A binder for this site on a plasmid stabilization system protein had to cope with mixed chemistry. The target's strands placed acidic and basic side chains side by side, while its helices mingled leucines and isoleucines with lysines. Covering nonpolar surface is generally favorable, but burying a charge without a partner is costly.

Target: MQKGMLFLIPYGVMAVNDFKERYTKDFLKDLKKIKSDFSLQERLKSKIQEILKNPYHYKSLRNVLKNRRRTHISSFVLIFEVIDSEGVVAFHVFKHHDEVY

Starting antibody Fv: VH: QVQLQESGPGLVKPSETLSVTCTVSGGSISSSIYSWGWIRQPPGKGLEWIGSIYYDESTDYNPSLKSRVTISVDTSKNQFSLKLSSVTAADTAVYYCARGFKTLDLKFPLNFFQTFDHWGQGTLVTVSS VL: DIQMTQSPSTLSASVGDSVTITCRASQSISSNLAWYQQKPGKAPKLLIYKASSLQSGVPSRFSGSGSGTEFTLTISSLQPDDFATYYCQQWSDGVITFGQGTKLEIK

Modelled complex:
Amino acid sequence: MQKGMLFLIPYGVMAVNDFKERYTKDFLKDLKKIKSDFSLQERLKSKIQEILKNPYHYKSLRNVLKNRRRTHISSFVLIFEVIDSEGVVAFHVFKHHDEVY
Amino acid sequence: QVQLQESGPGLVKPSETLSVTCTVSGGSISSSIYSWGWIRQPPGKGLEWIGSIYYDESTDYNPSLKSRVTISVDTSKNQFSLKLSSVTAADTAVYYCARGFKTLDLKFPLNFFQTFDHWGQGTLVTVSS
Amino acid sequence: DIQMTQSPSTLSASVGDSVTITCRASQSISSNLAWYQQKPGKAPKLLIYKASSLQSGVPSRFSGSGSGTEFTLTISSLQPDDFATYYCQQWSDGVITFGQGTKLEIK
Repeated sequence: MQKGMLFLIPYGVMAVNDFKERYTKDFLKDLKKIKSDFSLQERLKSKIQEILKNPYHYKSLRNVLKNRRRTHISSFVLIFEVIDSEGVVAFHVFKHHDEVY
Repeated sequence: QVQLQESGPGLVKPSETLSVTCTVSGGSISSSIYSWGWIRQPPGKGLEWIGSIYYDESTDYNPSLKSRVTISVDTSKNQFSLKLSSVTAADTAVYYCARGFKTLDLKFPLNFFQTFDHWGQGTLVTVSS
Repeated sequence: DIQMTQSPSTLSASVGDSVTITCRASQSISSNLAWYQQKPGKAPKLLIYKASSLQSGVPSRFSGSGSGTEFTLTISSLQPDDFATYYCQQWSDGVITFGQGTKLEIK
């Protein structure tokens, strides 16, 4: 696996650590619930793009979910996981905070 | 690297059940971001998707085959299997297993689709008397 | 059901040429299209997904474009390894459908 071999890329060279997005089945179910809310969808799209650029910016969850990270959009919680070995960010949850806890 | 390998008998009699198993190595079948699919290709012809299964045993089947198809997963063996009942000569094909992933078209409305990024080498199953 | 039609069915070209293969959907599929390469006796290999996203490890001489009903795969500066059969694939209404294939042969 060649992940991380580019630690020494000089400034001004295009980054080669772009993560690919992947989605769980549960995440797809979550998105069906918001299919009529175009404003929320646009904000989610922007947040996903931001996460893919720097997923490590976000804090890890604790305990059994320590490989997952979260952020929020309004009252919704977005939970994702960085899978370095595959160069992937896996999106797990997008739900109103009352439904997550 | 994930690797997929099909196994099963190469010859099946008409009206019987075709059975093929895919063994996954170098990765976990229990992954929540991947699906596990069966695709077939009759000799000299194109590709036909049969169905896909997730680690939680939920399935999607090709409507034209759905009445005859069962796909199952065995997480303890890291395997998934295809059974196709009541076969005829038209079911003679190379059977592939493949790992699928879903992507999101980030244009709205939000739109998902599935593609297959890793394939087994395929196994020929012939339906013959 | 959505039908996928590829053209041409067969294409002859020389090493170094650039070629374009077309896939047409009977209905709009947005950008939900993938391209695969298949060599004789081998499994298909994913080249492009989401109409234009290059799969990891695929040479940049492969490119995809299109949306709606018409999609293209372009291979610039053909290499000997590129002579194969190419399939497009869509997903819509819970169904995956492949095009009938385009065979790219060496001239």

All structures and outcomes here were computed, so the effects on binding, however reasonable, remain unmeasured predictions. Residues are numbered sequentially along each chain. Each design was made from, and compared with, the best one so far, called the parent.

## Design 1

Heavy-chain F101V/L106S/L110F, in CDR-H3, came with light-chain S56R. The original residues touched, respectively, target R22, K45, the L31 and Q41 pair, and K20. The set was predicted to be strongly deleterious. No reliable pose emerged, and no single substitution could be blamed.

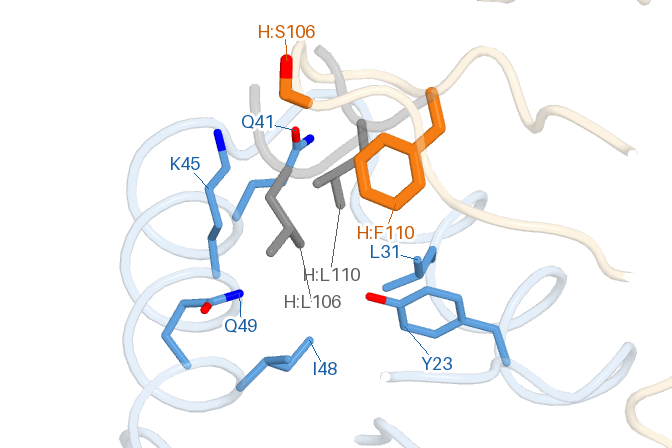
Heavy-chain L106S/L110F near target L31, Q41 and K45, with old side chains gray, new ones orange and target residues blue. The close-ups each come from a single predicted structure, whose polar contacts are dashed; a bond that most other predictions lack is treated as absent in the text.

## Design 2

Heavy-chain Y34H/T103L/L104Y/F112P altered CDR-H1 and CDR-H3. Y34 had hydrogen-bonded to target E86, T103 had grazed target R22 and Y23, and L104 and F112 together had covered target Y23, L28 and L31. The prediction was strongly deleterious, and the binder could not be placed with confidence. Proline may have distorted the loop, though its effect was not isolated.

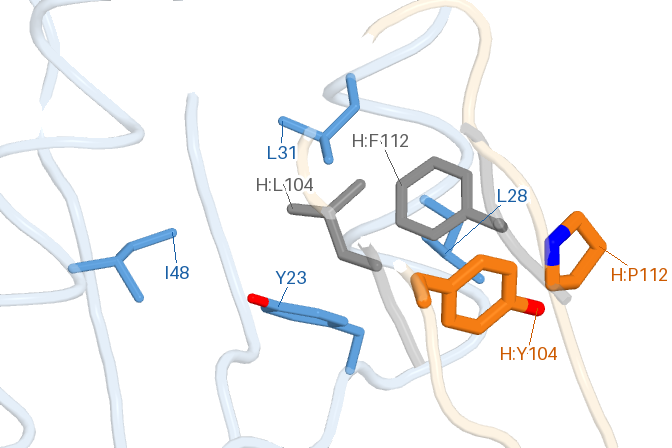
Heavy-chain L104Y/F112P with target Y23, L28, L31 and I48.

## Design 3

Heavy-chain R99N replaced an arginine at the base of CDR-H3 that formed a salt bridge with target E86. This was predicted to be deleterious. Asparagine made no lasting target contact, probably because it lacked both the reach and the charge to engage the carboxylate.

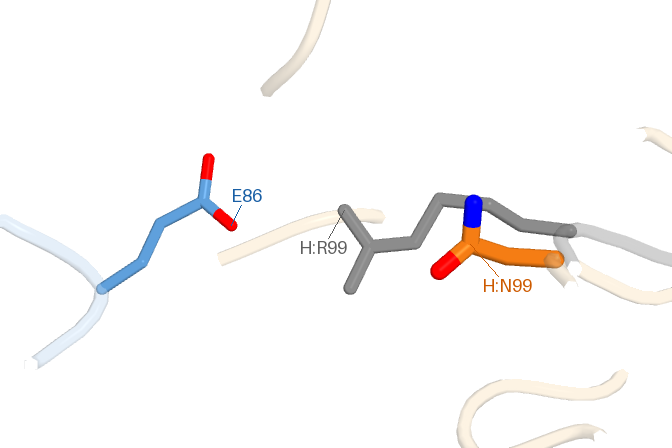
Heavy-chain R99N with target E86.

## Design 4

Heavy-chain F101 lay against target R22, and F101K exchanged its ring for a flexible, charged chain. This one substitution was predicted to be strongly deleterious, leaving no dependable pose. An aromatic face can associate favorably with arginine, whereas lysine would plausibly repel it.

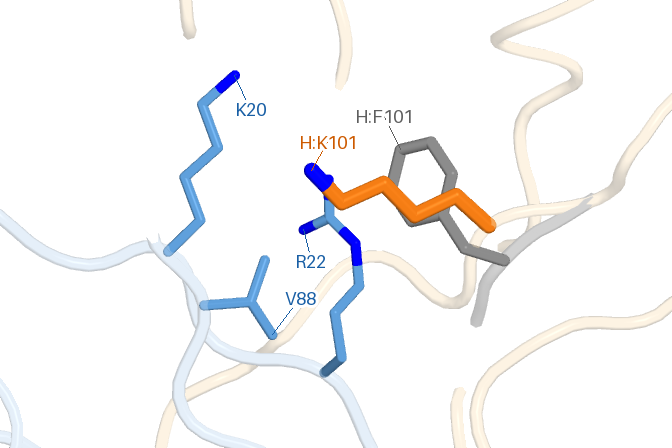
Heavy-chain F101K laid onto the parent's pose, with target K20, R22 and V88.

## Design 5

Heavy-chain K102F changed a CDR-H3 lysine that rested on target L28. Predicted to be beneficial, this design became the parent. Phenylalanine kept the contact and likely offered the leucine a better nonpolar partner, with no charge to desolvate. Elsewhere, heavy-chain L106 reached target I48, although heavy-chain L104 left target L31 and the R99 salt bridge was lost.

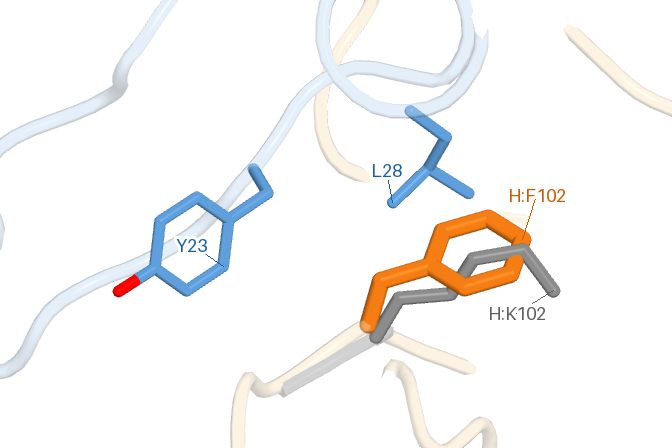
Heavy-chain K102F with target Y23 and L28.

## Design 6

In CDR-H3, heavy-chain K107Q removed a charge that only brushed target K45. The predicted effect was neutral, and the parent was kept. A backbone hydrogen bond to K45 appeared, while heavy-chain F112 lost contact with target Y23 and F27, so gains and losses may have cancelled.

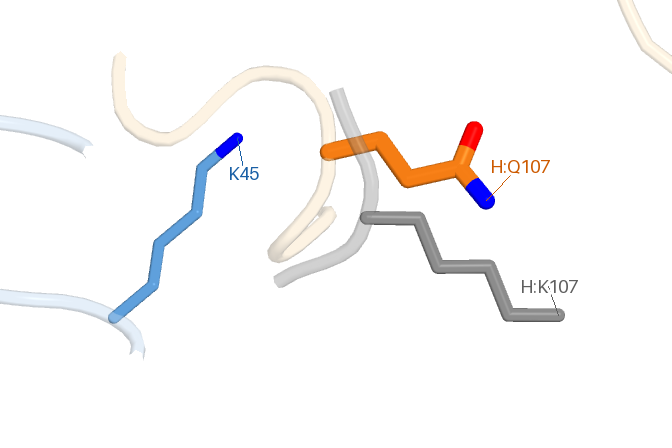
Heavy-chain K107Q with target K45.

## Design 7

Heavy-chain Y34W enlarged the CDR-H1 ring that leaned on and hydrogen-bonded to target E86. It was predicted to be neutral, leaving the parent unchanged. Tryptophan kept the packing without the hydrogen bond, and heavy-chain D60 and R99 gained salt bridges to target K25 and E86, respectively. The tyrosine hydroxyl therefore seemed dispensable.

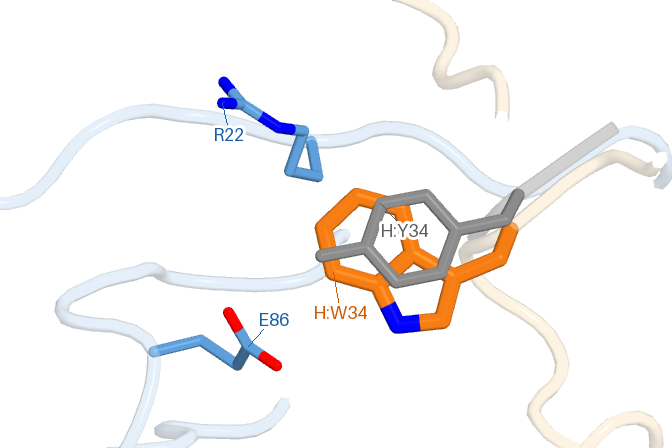
Heavy-chain Y34W with target R22 and E86.

## Design 8

Heavy-chain I33V/Y34W/L104A was combined with light-chain S56M. In the parent, I33 touched target R22 and A90, Y34 touched target E86, L104 touched target Y23, and S56 had no stable partner. The combination was predicted to be beneficial, and all of it was carried forward.

The pose shifted. V33 sat on target I83 and A90, W34 and A104 kept their predecessors' partners, and M56 skimmed target E86 and G87. Heavy-chain R99 regained its salt bridge, while heavy-chain S58 lost a hydrogen bond to target K25. The smaller side chains at 33 and 104 may have let the binder settle differently, but the credit belonged to the set.

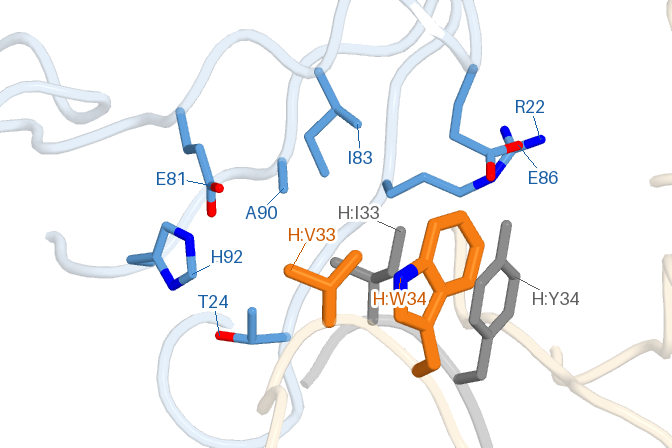
Heavy-chain I33V/Y34W with target residues including R22, I83, E86 and A90.

## Design 9

Heavy-chain Y55N replaced a CDR-H2 tyrosine that hydrogen-bonded to target D26. The change was neutral in the prediction and was not retained. Asparagine made no persistent contact, suggesting that the bond had been worth little, as is common where water can take over.

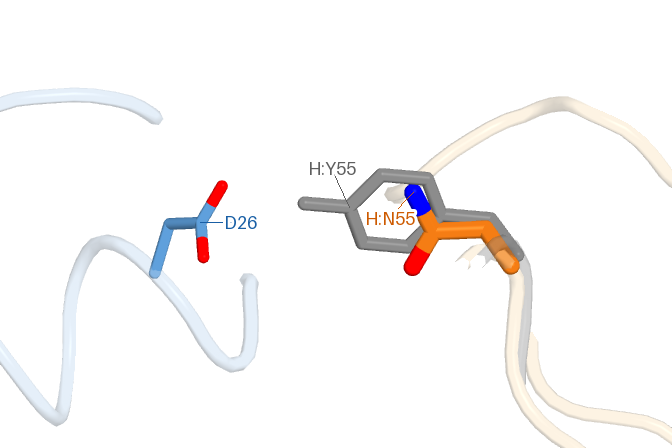
Heavy-chain Y55N with target D26.

## Design 10

Heavy-chain F108L shrank a CDR-H3 side chain lying across target L31, K35 and Q41. With a neutral predicted effect, it did not displace the parent. Leucine met target F38 and Q41, so this surface apparently allowed more than one packing arrangement.

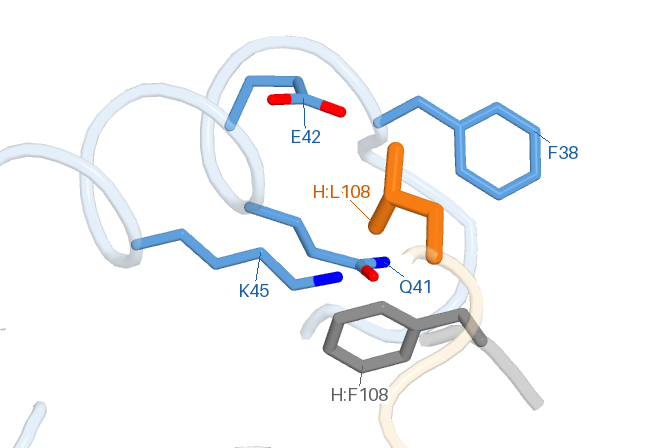
Heavy-chain F108L, with the parent laid onto the new pose, near target F38, Q41, E42 and K45.

## Design 11

Heavy-chain V33T/Y55F/R99K/F101S changed residues that contacted, in order, target I83 and A90, D26, E86, and R22. Together the substitutions were predicted to be strongly deleterious, and no trustworthy pose was found. Loss of the F101 ring was a reasonable suspect given design 4, although the others could have contributed.

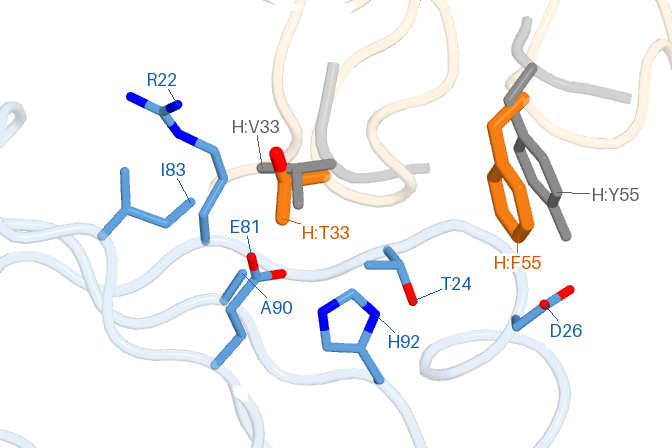
Heavy-chain V33T/Y55F with target residues including R22, D26, I83 and A90.

## Design 12

Heavy-chain F112D put an acid in place of a CDR-H3 ring that touched target L28. The substitution was predicted to be beneficial and joined the parent. Aspartate still contacted L28, and heavy-chain F108 gained packing against target I34. These contacts did not readily explain the gain. A negative charge may have suited the lysine-rich helix, which includes target K32, but D112 showed no salt bridge.

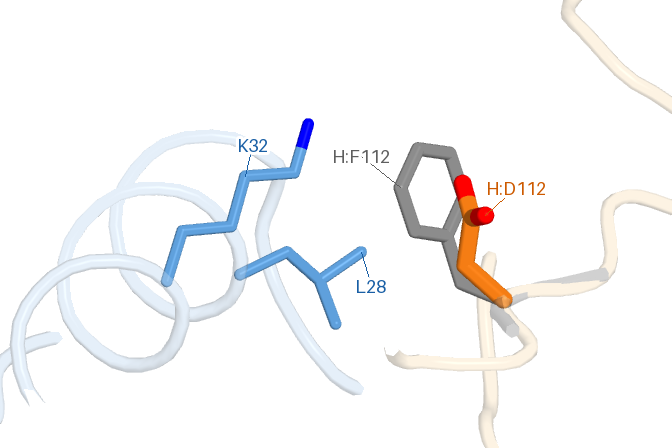
Heavy-chain F112D with target L28 and K32.

## Design 13

Heavy-chain K107Q was tried again, now in a parent whose lysine had no consistent target contact. The prediction was once more neutral, and lysine stayed. Glutamine only grazed target K45, in keeping with a peripheral position.

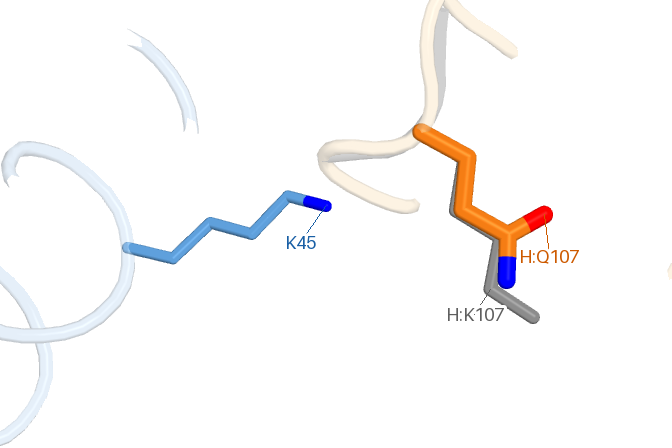
Heavy-chain K107Q beside target K45.

## Design 14

Heavy-chain F101L/T103L accompanied light-chain M56S/G94L. F101 had rested on target R22, T103 had hydrogen-bonded to target E21, M56 had covered target E86 and G87, and G94 had lacked a regular partner. This design was predicted to be strongly deleterious.

L101 still met R22, but L103 lost the hydrogen bond, and neither light-chain position engaged the target. The backbone-to-backbone hydrogen bond between heavy-chain F102 and target Y23 also vanished. Loosening of CDR-H3 from the target strand was a plausible cause, though the individual effects could not be separated.

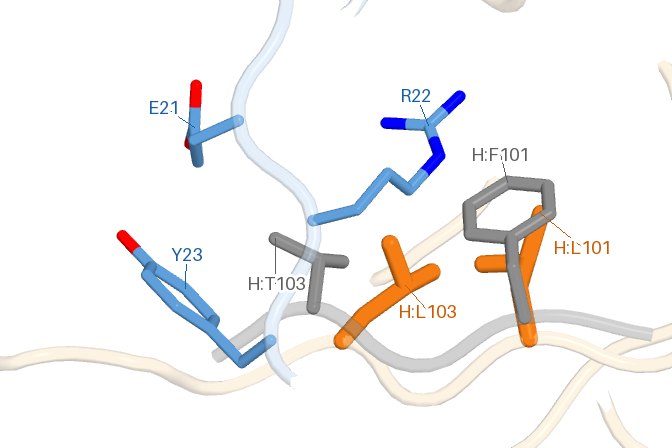
Heavy-chain F101L/T103L with target E21, R22 and Y23.

## Design 15

Heavy-chain T115N altered a CDR-H3 residue with no sustained target contact. It was predicted to be neutral and was set aside. Asparagine likewise stayed clear of the target, and a salt bridge gained between light-chain K50 and target E21 brought no evident advantage.

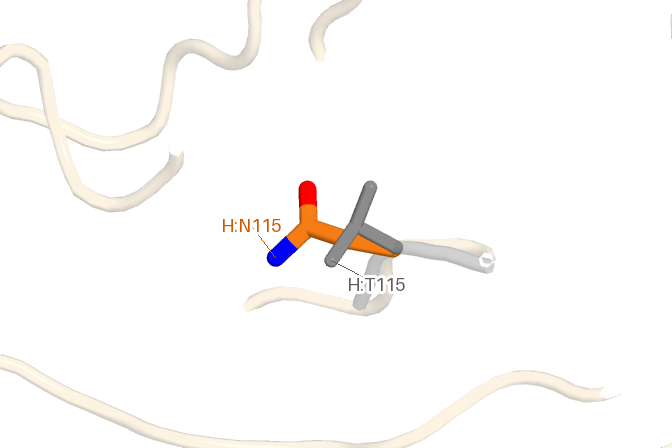
Heavy-chain T115N, with no target residue near enough to draw.

## Design 16

Light-chain Q55E added a negative charge in CDR-L2, where glutamine lightly touched target R22. The computed outcome was neutral, so the parent stood. Glutamate remained just as marginal and formed no salt bridge, suggesting that an opposite charge also needed suitable geometry to help.

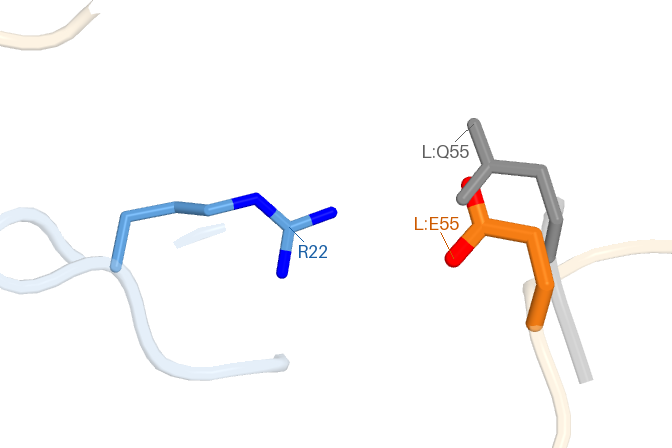
Light-chain Q55E with target R22.

## Design 17

Heavy-chain F108K replaced the ring that by then spanned target L31, I34, K35 and Q41. It was predicted to be neutral and was not adopted. Lysine retained only a glancing contact with Q41, so the contacts did not explain the tolerance. Together with F108L, this implied that the ring contributed less than its broad footprint suggested.

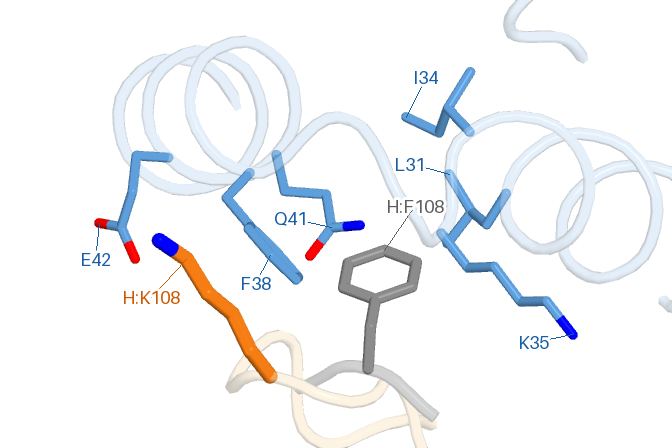
Heavy-chain F108K with target residues including L31, I34, K35 and Q41.

## Design 18

Heavy-chain W34H reduced the ring that pressed against target E86. A deleterious effect was predicted, and tryptophan was retained. Histidine hydrogen-bonded to target R22 instead. That arginine gained a salt bridge with heavy-chain D117 but also came close to the like charge of heavy-chain R99. Since tyrosine and tryptophan had performed alike, a large ring against E86 seemed to matter more than a hydrogen bond.

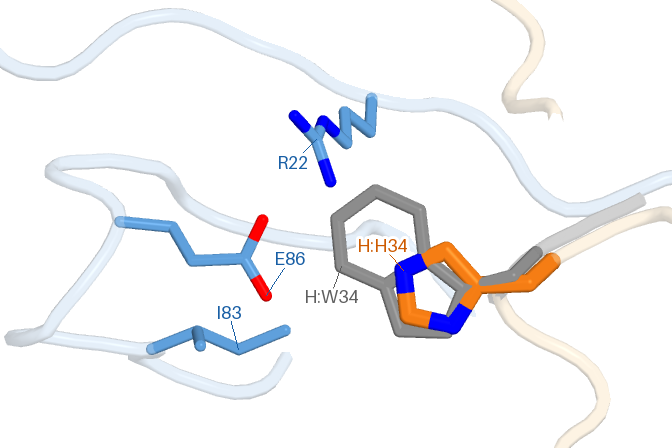
Heavy-chain W34H with target R22, I83 and E86.

## The resulting binder

Design 12 was the best overall and was predicted to be far better than the start. It carried heavy-chain I33V/Y34W/K102F/L104A/F112D and light-chain S56M.

Final sequence: VH: QVQLQESGPGLVKPSETLSVTCTVSGGSISSSVWSWGWIRQPPGKGLEWIGSIYYDESTDYNPSLKSRVTISVDTSKNQFSLKLSSVTAADTAVYYCARGFFTADLKFPLNDFQTFDHWGQGTLVTVSS VL: DIQMTQSPSTLSASVGDSVTITCRASQSISSNLAWYQQKPGKAPKLLIYKASSLQMGVPSRFSGSGSGTEFTLTISSLQPDDFATYYCQQWSDGVITFGQGTKLEIK

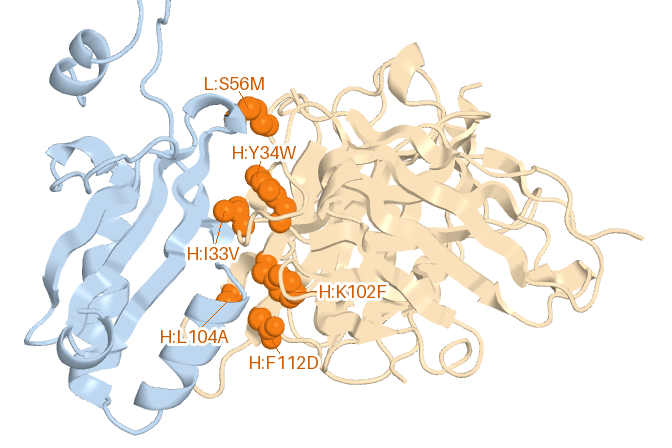
The whole final complex, with the target pale blue, the binder pale orange and side chains that differ from the start as orange spheres.

## What the target wanted

The predictions favored an interface carried mainly by the heavy chain. Single substitutions supported phenylalanine at 101 against target R22, a nonpolar ring at 102 against target L28, and both arginine at 99 and a large aromatic residue at 34 beside target E86. Aspartate was preferred to phenylalanine at 112, for uncertain reasons.

Evidence from combined substitutions was less direct. It favored the smaller heavy-chain V33 and A104 together with light-chain M56, and preserving the hydrogen bonds from heavy-chain T103 to target E21 and from the heavy-chain F102 backbone to target Y23. Heavy-chain positions 55, 107, 108 and 115 and light-chain position 55 tolerated the single substitutions tried.

On the heavy chain, the predictions argued against a short, uncharged residue at 99, histidine at 34 and, above all, replacing F101: every design that did so was predicted to be strongly deleterious, including the one whose only change was a lysine at this position facing target R22.